# Side-chain replacements in a minibinder against a bacterial pseudouridine synthase

The target is a bacterial pseudouridine synthase, an enzyme that converts uridine in RNA to pseudouridine. The binding site consists mostly of loops, with contributions from helix and strand, and mixes charged and nonpolar side chains.

Target sequence: MARVILFNKPFGVLSQFTDTRSPTERPTLSRYVDVPAVYPAGRLDRDSEGLLVLTDDGRLQARIASPKARTEKVYLAQVEGDPDDDALAPLRRGLELKDGPTRPAVARLIEPPALWERDPPVRFRKSVPDRWVEVTITEGRNRQVRRMCAAIGFPVLRLVRWRVGDWTLEGLAPGAWRDA

Starting minibinder, 65 residues: MKTNKEKFARIFKKIKEYLEDPSNYFYDIYEASLTEEEENKALESIKELFKSKGLDFDEFYKSLN

The two are predicted to dock like this:
């Protein structure tokens, strides 16, 4: 029977249990998750936050990580600028990135979500507005949501993965984990 | 032999790591750029950022080697 762990990854934490490439010790999953024999199913960038699924089941890992499986991933993105709904249309249709076109996505403006404070705080430019966008994709290429938003002129200031498939961060504090 | 694109990609990754701004979106702007002109504009923005912080981009670049 597969074990599935839902972890709310803080900003600055690597999506791995060891830091094999850096002489400077960066926070890893081992600081937060004391469950043996699980590994990440679909990674989050070090500078992203939110839901990271850990499992001991290779089939589940592949289903979450592989774009072939089309697992939905919902992100909450705080972007710099003031997009209106029409500005999000290229995200929905798909747009060209260096590693190929993106799949059609769901994208909508949202009210600022009730999230925990980021440590360190998000840095803003004083006279430049920011908005929140919910983006749902079915793939997970390197920094994809960040590149998509930058491509339409609204670069990401803060990114939180809220949902992977049917699992969400609901009731899960930053740095905490639970069995799914 | 590395192309100018591969060289810039490596540089932008190091810039993101070097600058103390954890939300430094210039890397994402560079990675979203599709033409050499767009990439060069992103690079110029980074050079201006270095200058605004009192840093010398060319010295930083030399320190990577």
């Amino acid at each position: 029977m597969a074990r599935v762990i839902l972890f709310n990854k803080p900003f600055g934490v690597l999506s791995q249990f060891t830091d094999t490439r850096s002489p400077t010790e960066r926070p890893t999953l081992s600081r937060y998750v004391d469950v043996p024999a699980v590994y990440p199913a679909g990674r989050l960038d070090r500078d992203s936050e939110g839901l990271l699924v850990l499992t001991d089941d290779g089939r589940l890992q592949a289903r979450i990580a592989s774009p072939k499986a089309r697992t939905e991933k919902v992100y909450l993105a705080q972007v710099e600028g003031d997009p209106d709904d029409d500005a999000l249309a290229p995200l929905r249709r798909g747009l060209e990135l260096k590693d190929g076109p993106t799949r059609p996505a769901v994208a909508r403006l949202i009210e600022p979500p009730a999230l925990w404070e980021r440590d360190p705080p998000v840095r803003f430019r004083k006279s430049v507005p920011d908005r929140w966008v919910e983006v749902t994709i079915t793939e997970g290429r390197n920094r994809q949501v960040r590149r998509m938003c930058a491509a339409i002129g609204f670069p990401v200031l803060r990114l939180v993965r809220w949902r992977v498939g049917d699992w969400t961060l609901e009731g899960l504090a930053p740095g905490a984990w639970r069995d799914a | 032999m590395k192309t100018n694109k591969e060289k810039f990609a490596r540089i932008f990754k190091k810039i993101k790591e070097y600058l103390e701004d954890p939300s430094n979106y210039f890397y994402d702007i560079y990675e979203a750029s599709l033409t050499e002109e767009e990439e060069n504009k992103a690079l110029e923005s980074i050079k201006e950022l270095f200058k605004s912080k009192g840093l010398d981009f060319d010295e930083f670049y030399k320190s990577l080697n």

All structures and binding outcomes described here are computed, and none has been measured. Each mutant is compared with the parent sequence, meaning the best design up to that point. Replacements are always in the binder.

## 1. Positions 10, 31 and 34

Changing arginine 10 to alanine, glutamate 31 to alanine and leucine 34 to arginine is favored by the calculation, and all three are carried forward. Position 10 makes no stable target contact, while Ala31 rests against target Arg147 as the glutamate did. Arg34 retains the leucine's contacts with target Glu96 and Leu97 but not Lys98, which gains a backbone hydrogen bond from binder Ser33. A positive charge beside Glu96 may help, although no replacement is isolated.

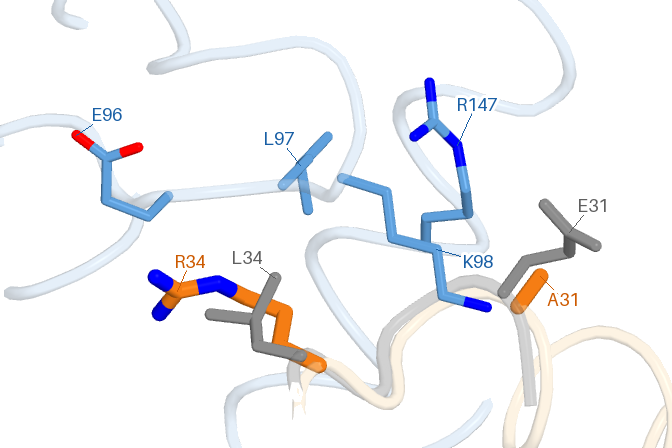
Leucine 34 to arginine and glutamate 31 to alanine, with old side chains gray, new ones orange, and target Glu96, Leu97, Lys98 and Arg147 blue. In every panel, a dashed line is a polar contact in that particular model; a bond that most other predictions lack is treated as absent in the text.

## 2. Position 24

Asparagine 24 to glutamine is strongly disfavored. The asparagine hydrogen-bonds to target Asp47, whereas the mutant cannot be placed reliably on the target. Since both residues carry an amide, the extra methylene probably spoils the fit.

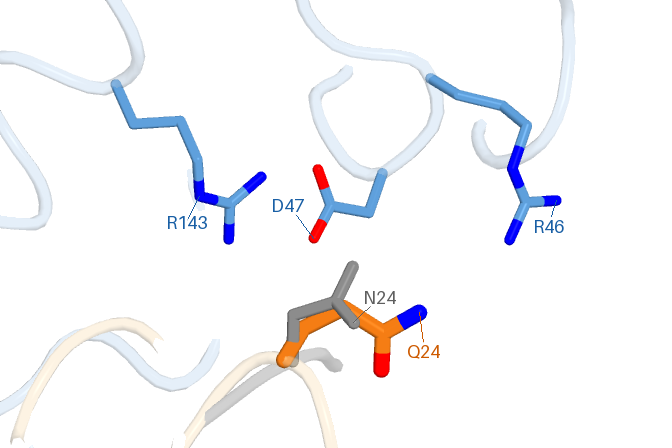
Asparagine 24 to glutamine, near target Arg46, Asp47 and Arg143.

## 3. Positions 22 and 49

The calculation favors proline 22 to alanine with leucine 49 to tyrosine, and this mutant becomes the parent sequence. Pro22 lay against target Phe11. The binder now shifts, and both Ala22 and Tyr49, at a previously unengaged position in helix 3, meet target Phe124. Binder Lys14 and Glu17 also reach target Arg123. Better burial of the Phe124 ring is a plausible explanation, but the credit belongs to the pair.

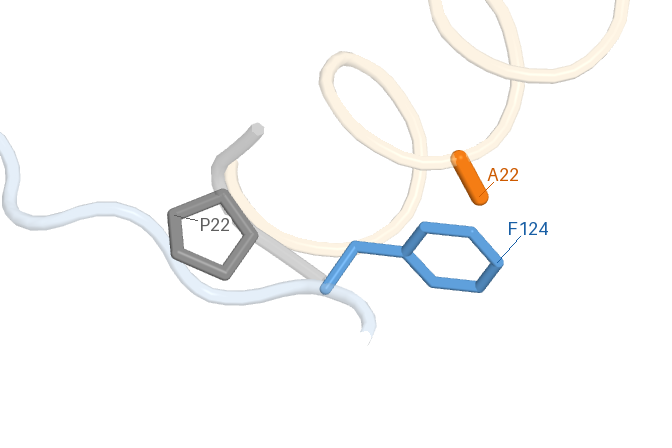
Proline 22 to alanine beside target Phe124, with the old binder superimposed on the new pose.

## 4. Positions 20, 25 and 39

Together, glutamate 20 to phenylalanine, tyrosine 25 to phenylalanine and glutamate 39 to lysine are strongly disfavored. In a shifted pose, Phe20 touches target Phe11, Arg46 and Asp47 but cannot keep the salt bridge to Arg46. Phe25 remains on target Pro155 and Leu157 without the hydroxyl that bonded to Glu80, and Lys39 gives up a salt bridge to target Lys98. Any of these polar losses could contribute.

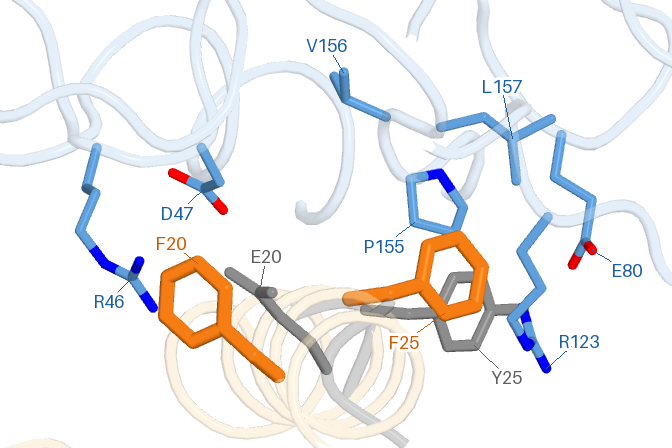
Tyrosine 25 and glutamate 20, each changed to phenylalanine, among target residues including Arg46, Asp47, Glu80 and Pro155.

## 5. Position 21

Aspartate 21 to alanine is heavily disfavored by the calculation. The aspartate forms a salt bridge with target Arg118 and a hydrogen bond to the backbone of target Arg123, while alanine makes no lasting contact. The carboxylate thus appears to fasten binder helix 2 to this target loop.

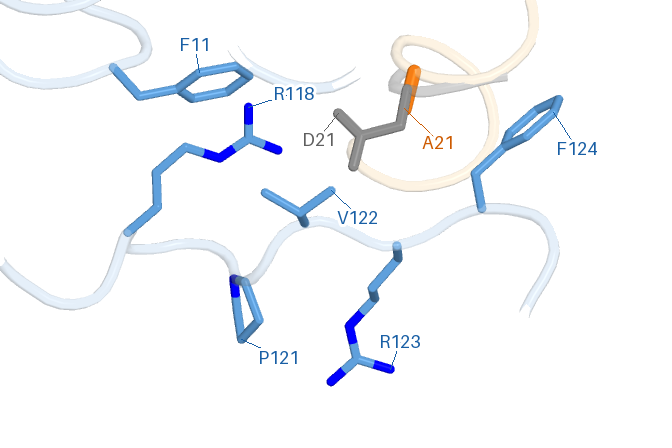
Aspartate 21 to alanine, with target Phe11, Arg118 and Pro121 through Phe124.

## 6. Positions 14, 32 and 34

The calculation strongly disfavors lysine 14 to tyrosine combined with alanine 32 to isoleucine and arginine 34 to lysine. Position 14 loses target Arg123, as do binder Glu17's salt bridge and Tyr18. Lys34 trades packing along target residues 96 to 98 for a hydrogen bond to the Glu96 backbone. Ile32 meets target Arg147, Ala150 and Ala151 just as alanine does, and its bulk may crowd that helix, though the cause is unresolved.

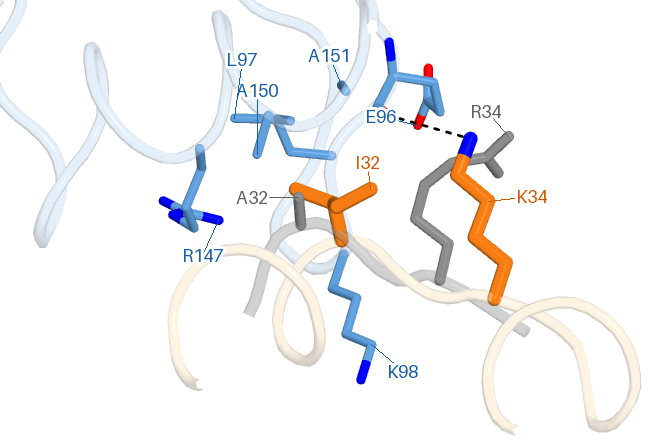
Alanine 32 to isoleucine and arginine 34 to lysine, with target Glu96 through Lys98, Arg147, Ala150 and Ala151.

## 7. Positions 13, 21 and 32

A mutant carrying lysine 13 to tyrosine, aspartate 21 to glutamine and alanine 32 to tryptophan is strongly disfavored, and yields no dependable complex. Lys13 has no regular target partner. Suspicion therefore falls on the charge removed opposite target Arg118, the large indole introduced against the target helix, or both.

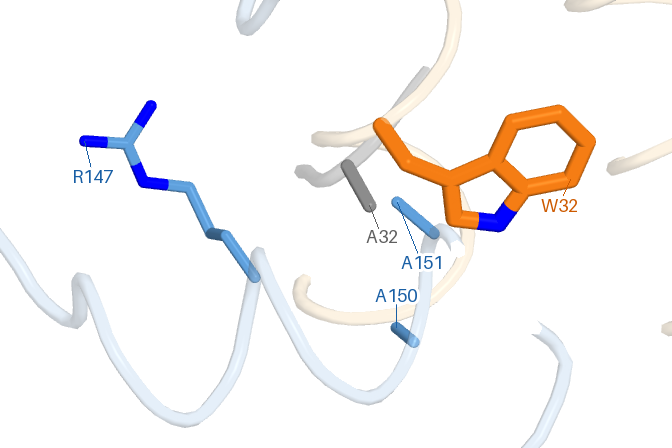
Alanine 32 to tryptophan, beside target Arg147, Ala150 and Ala151.

## 8. Position 29

Isoleucine 29 to histidine is disfavored by a wide margin. Ile29 lies against target Pro155, and with histidine the binder's placement becomes uncertain. A polar imidazole is probably a poor substitute for an aliphatic group on the nonpolar proline ring.

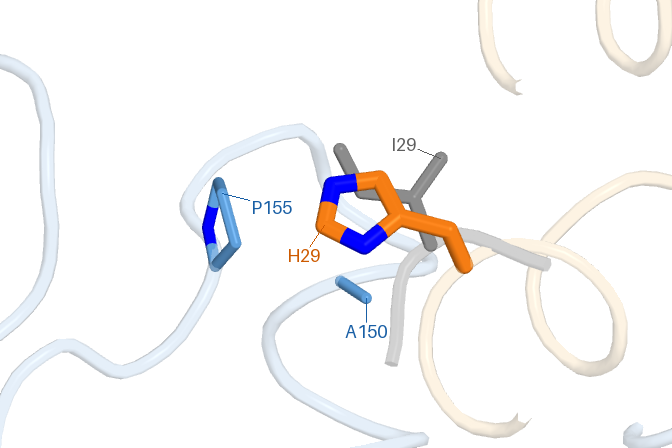
Isoleucine 29 to histidine, near target Ala150 and Pro155.

## 9. Positions 17 and 34

Pairing glutamate 17 to lysine with arginine 34 to lysine is strongly disfavored. Lys17 still touches target Pro120 but loses the salt bridge to Arg123. Lys34 keeps target Glu96 while releasing Leu97 and Lys98. Charge reversal near an arginine is a likely cost, although both replacements may matter.

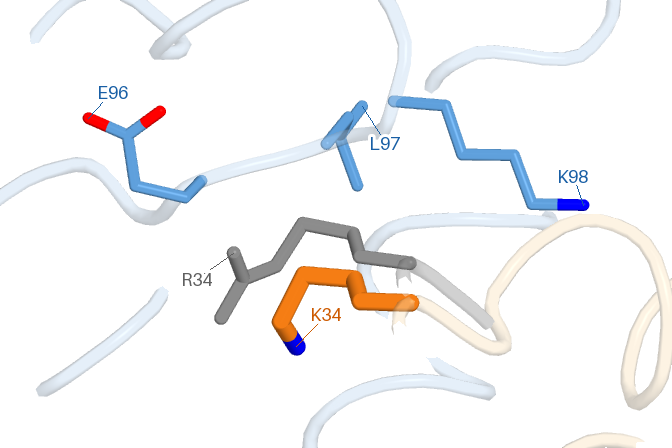
Arginine 34 to lysine, with target Glu96, Leu97 and Lys98.

## 10. Position 20

The calculation strongly disfavors glutamate 20 to aspartate. Glutamate touches target Phe11 and forms a salt bridge with Arg46, whereas aspartate holds neither. Binder Lys14 and Glu17 lose contacts too. With charge unchanged, the shorter reach is the likely reason.

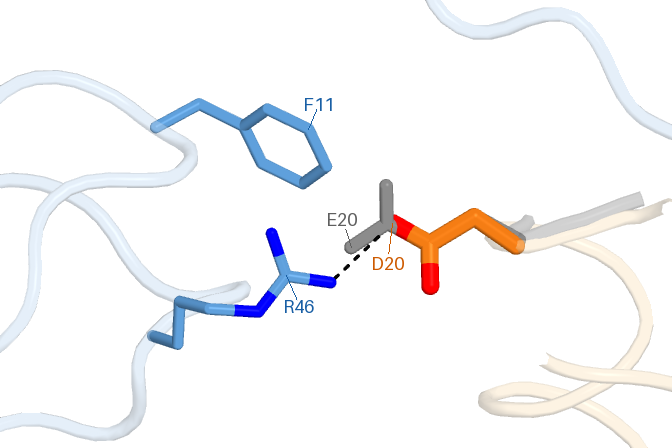
Glutamate 20 to aspartate, near target Phe11 and Arg46.

## 11. Positions 17 and 34

Glutamate 17 to valine with arginine 34 to valine is about neutral in the calculation, so the parent sequence is retained. Val17 leaves target Pro120 and Arg123, and Val34 touches only target Leu97, while binder Tyr30 gains hydrogen bonds to target Lys98. Either the lost contacts matter little or the new ones compensate.

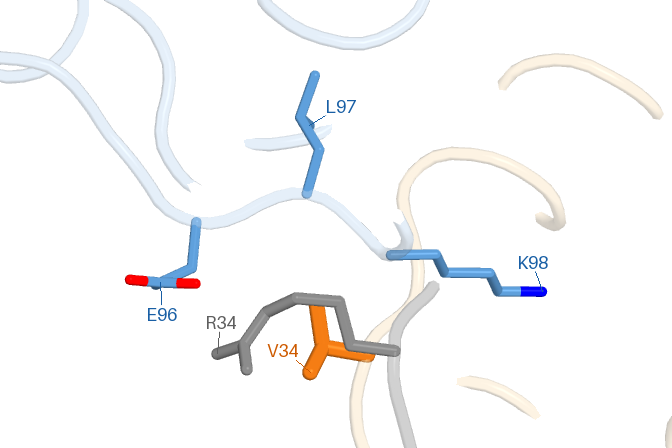
Arginine 34 to valine, with target Glu96, Leu97 and Lys98.

## 12. Position 17

On its own, glutamate 17 to lysine is strongly disfavored. The contacts with target Pro120 and Arg123 disappear, and binder Lys14 and Tyr18 also withdraw from that loop. The valine-containing mutant tolerates similar losses, which suggests that the trouble is positive charge near an arginine-rich loop. This replacement could also account for mutant 9.

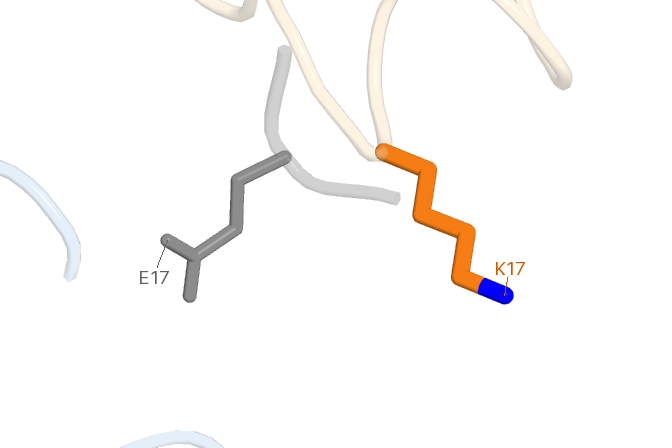
Glutamate 17 to lysine, with the old binder overlaid on the new pose and no target residue near enough to draw.

## 13. Position 22

Alanine 22 to leucine is heavily disfavored. Alanine sits against target Phe124, but leucine only grazes Arg123, and binder Tyr18 loses Phe124 as well. A new salt bridge from binder Asp21 to target Arg123 does not compensate. The space beside the ring seems too tight for leucine.

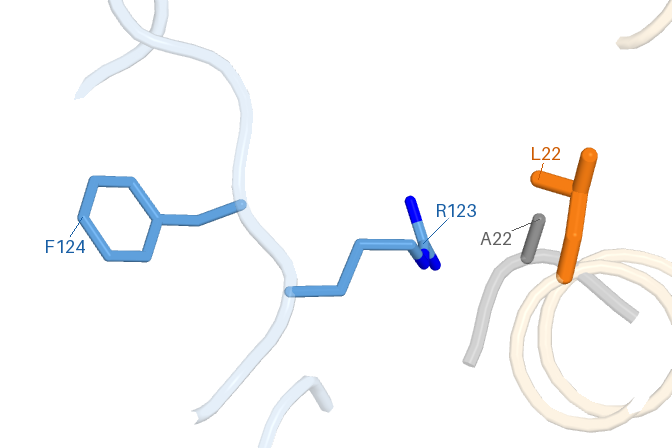
Alanine 22 to leucine, beside target Arg123 and Phe124.

## 14. Position 42

Alanine 42 to leucine is strongly favored by the calculation and enters the parent sequence. Neither residue at this helix 3 position holds a target contact, so direct interactions do not explain the result. Elsewhere, binder Leu19 gains target Arg123 and Phe124, and binder Tyr30 gains a backbone hydrogen bond to target Lys98. Binder Lys14 and Glu17 lose contacts, including the salt bridge to Arg123. The larger side chain may alter the binder's internal packing and thereby how it presents its binding face.

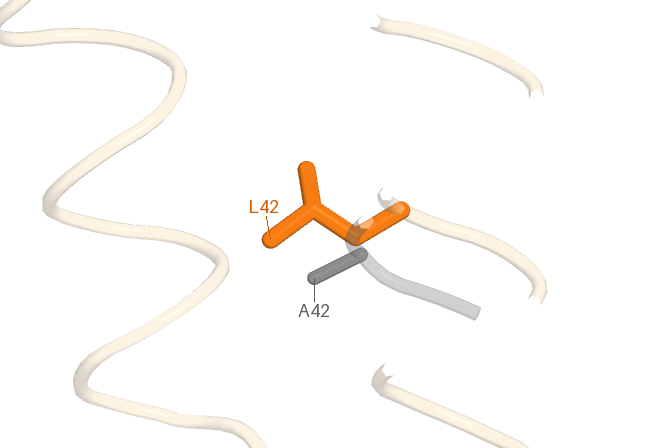
Alanine 42 to leucine, with no target residue near enough to draw.

## 15. Positions 19 and 25

The calculation disfavors leucine 19 to methionine with tyrosine 25 to leucine. Met19 keeps target Arg123 but loses Phe124. Leu25 still touches target Glu80 and Pro155, but lacks the tyrosine's hydrogen bond and its contacts with Phe124 and Leu157. Reduced cover of Phe124 from both positions may contribute.

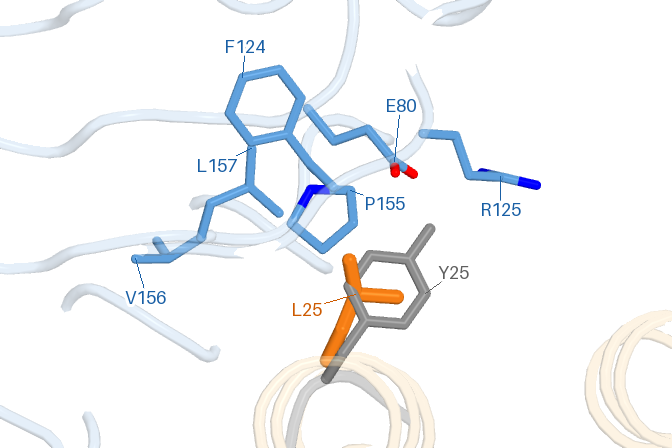
Tyrosine 25 to leucine, among target residues including Glu80, Phe124, Pro155 and Leu157.

## 16. Positions 22 and 28

Combining alanine 22 to leucine with aspartate 28 to glutamate is strongly disfavored, and no reliable binding arrangement emerges. In the parent sequence, Ala22 meets target Phe124 and Asp28 forms salt bridges with target Arg143 and Arg146. A longer acid might fit these arginines poorly, but Leu22 is already strongly disfavored alone, leaving the effect of Glu28 unknown.

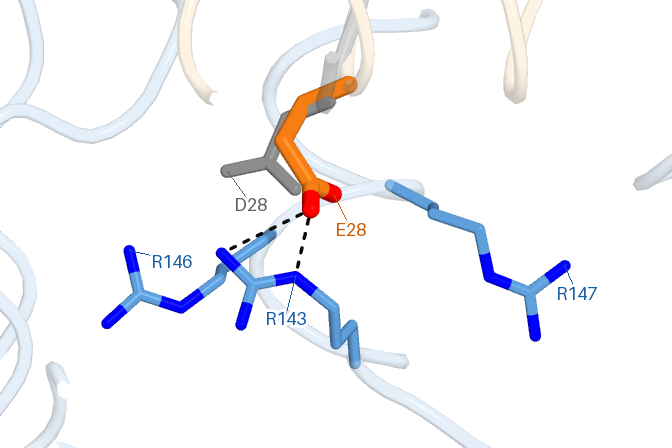
Aspartate 28 to glutamate, near target Arg143, Arg146 and Arg147.

## The best design and what the target prefers

Mutant 14 is the best design overall and is strongly favored over the start by the calculation. It carries Ala10, Ala22, Ala31, Arg34, Leu42 and Tyr49, and its interface is predicted with confidence.

Final sequence: MKTNKEKFAAIFKKIKEYLEDASNYFYDIYAASRTEEEENKLLESIKEYFKSKGLDFDEFYKSLN

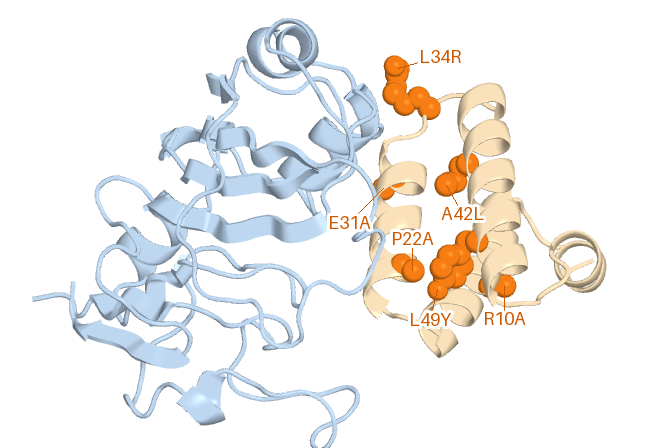
The whole final complex, with the target pale blue, the binder pale orange and side chains that differ from the start as orange spheres.

The predictions favor an interface carried by binder helix 2, with polar side chains matched in both charge and length. Glu20 pairs with target Arg46, Asp21 with target Arg118 and the Arg123 backbone, and Asn24 with target Asp47, each supported by a single replacement. Asp28 bridges target Arg143 and Arg146 but is not tested alone.

They also favor nonpolar cover for target Phe124, supplied by binder Leu19, Ala22, Tyr25, Phe26 and Tyr49, and an aliphatic Ile29 on target Pro155. Combined replacements suggest keeping Tyr25, whose hydroxyl reaches target Glu80, and a small residue at position 32. Away from the interface, leucine is much preferred to alanine at position 42.

The calculation argues against lysine at binder position 17, leucine at 22, histidine at 29, loss of the acid at 21, a shorter acid at 20 and a longer amide at 24.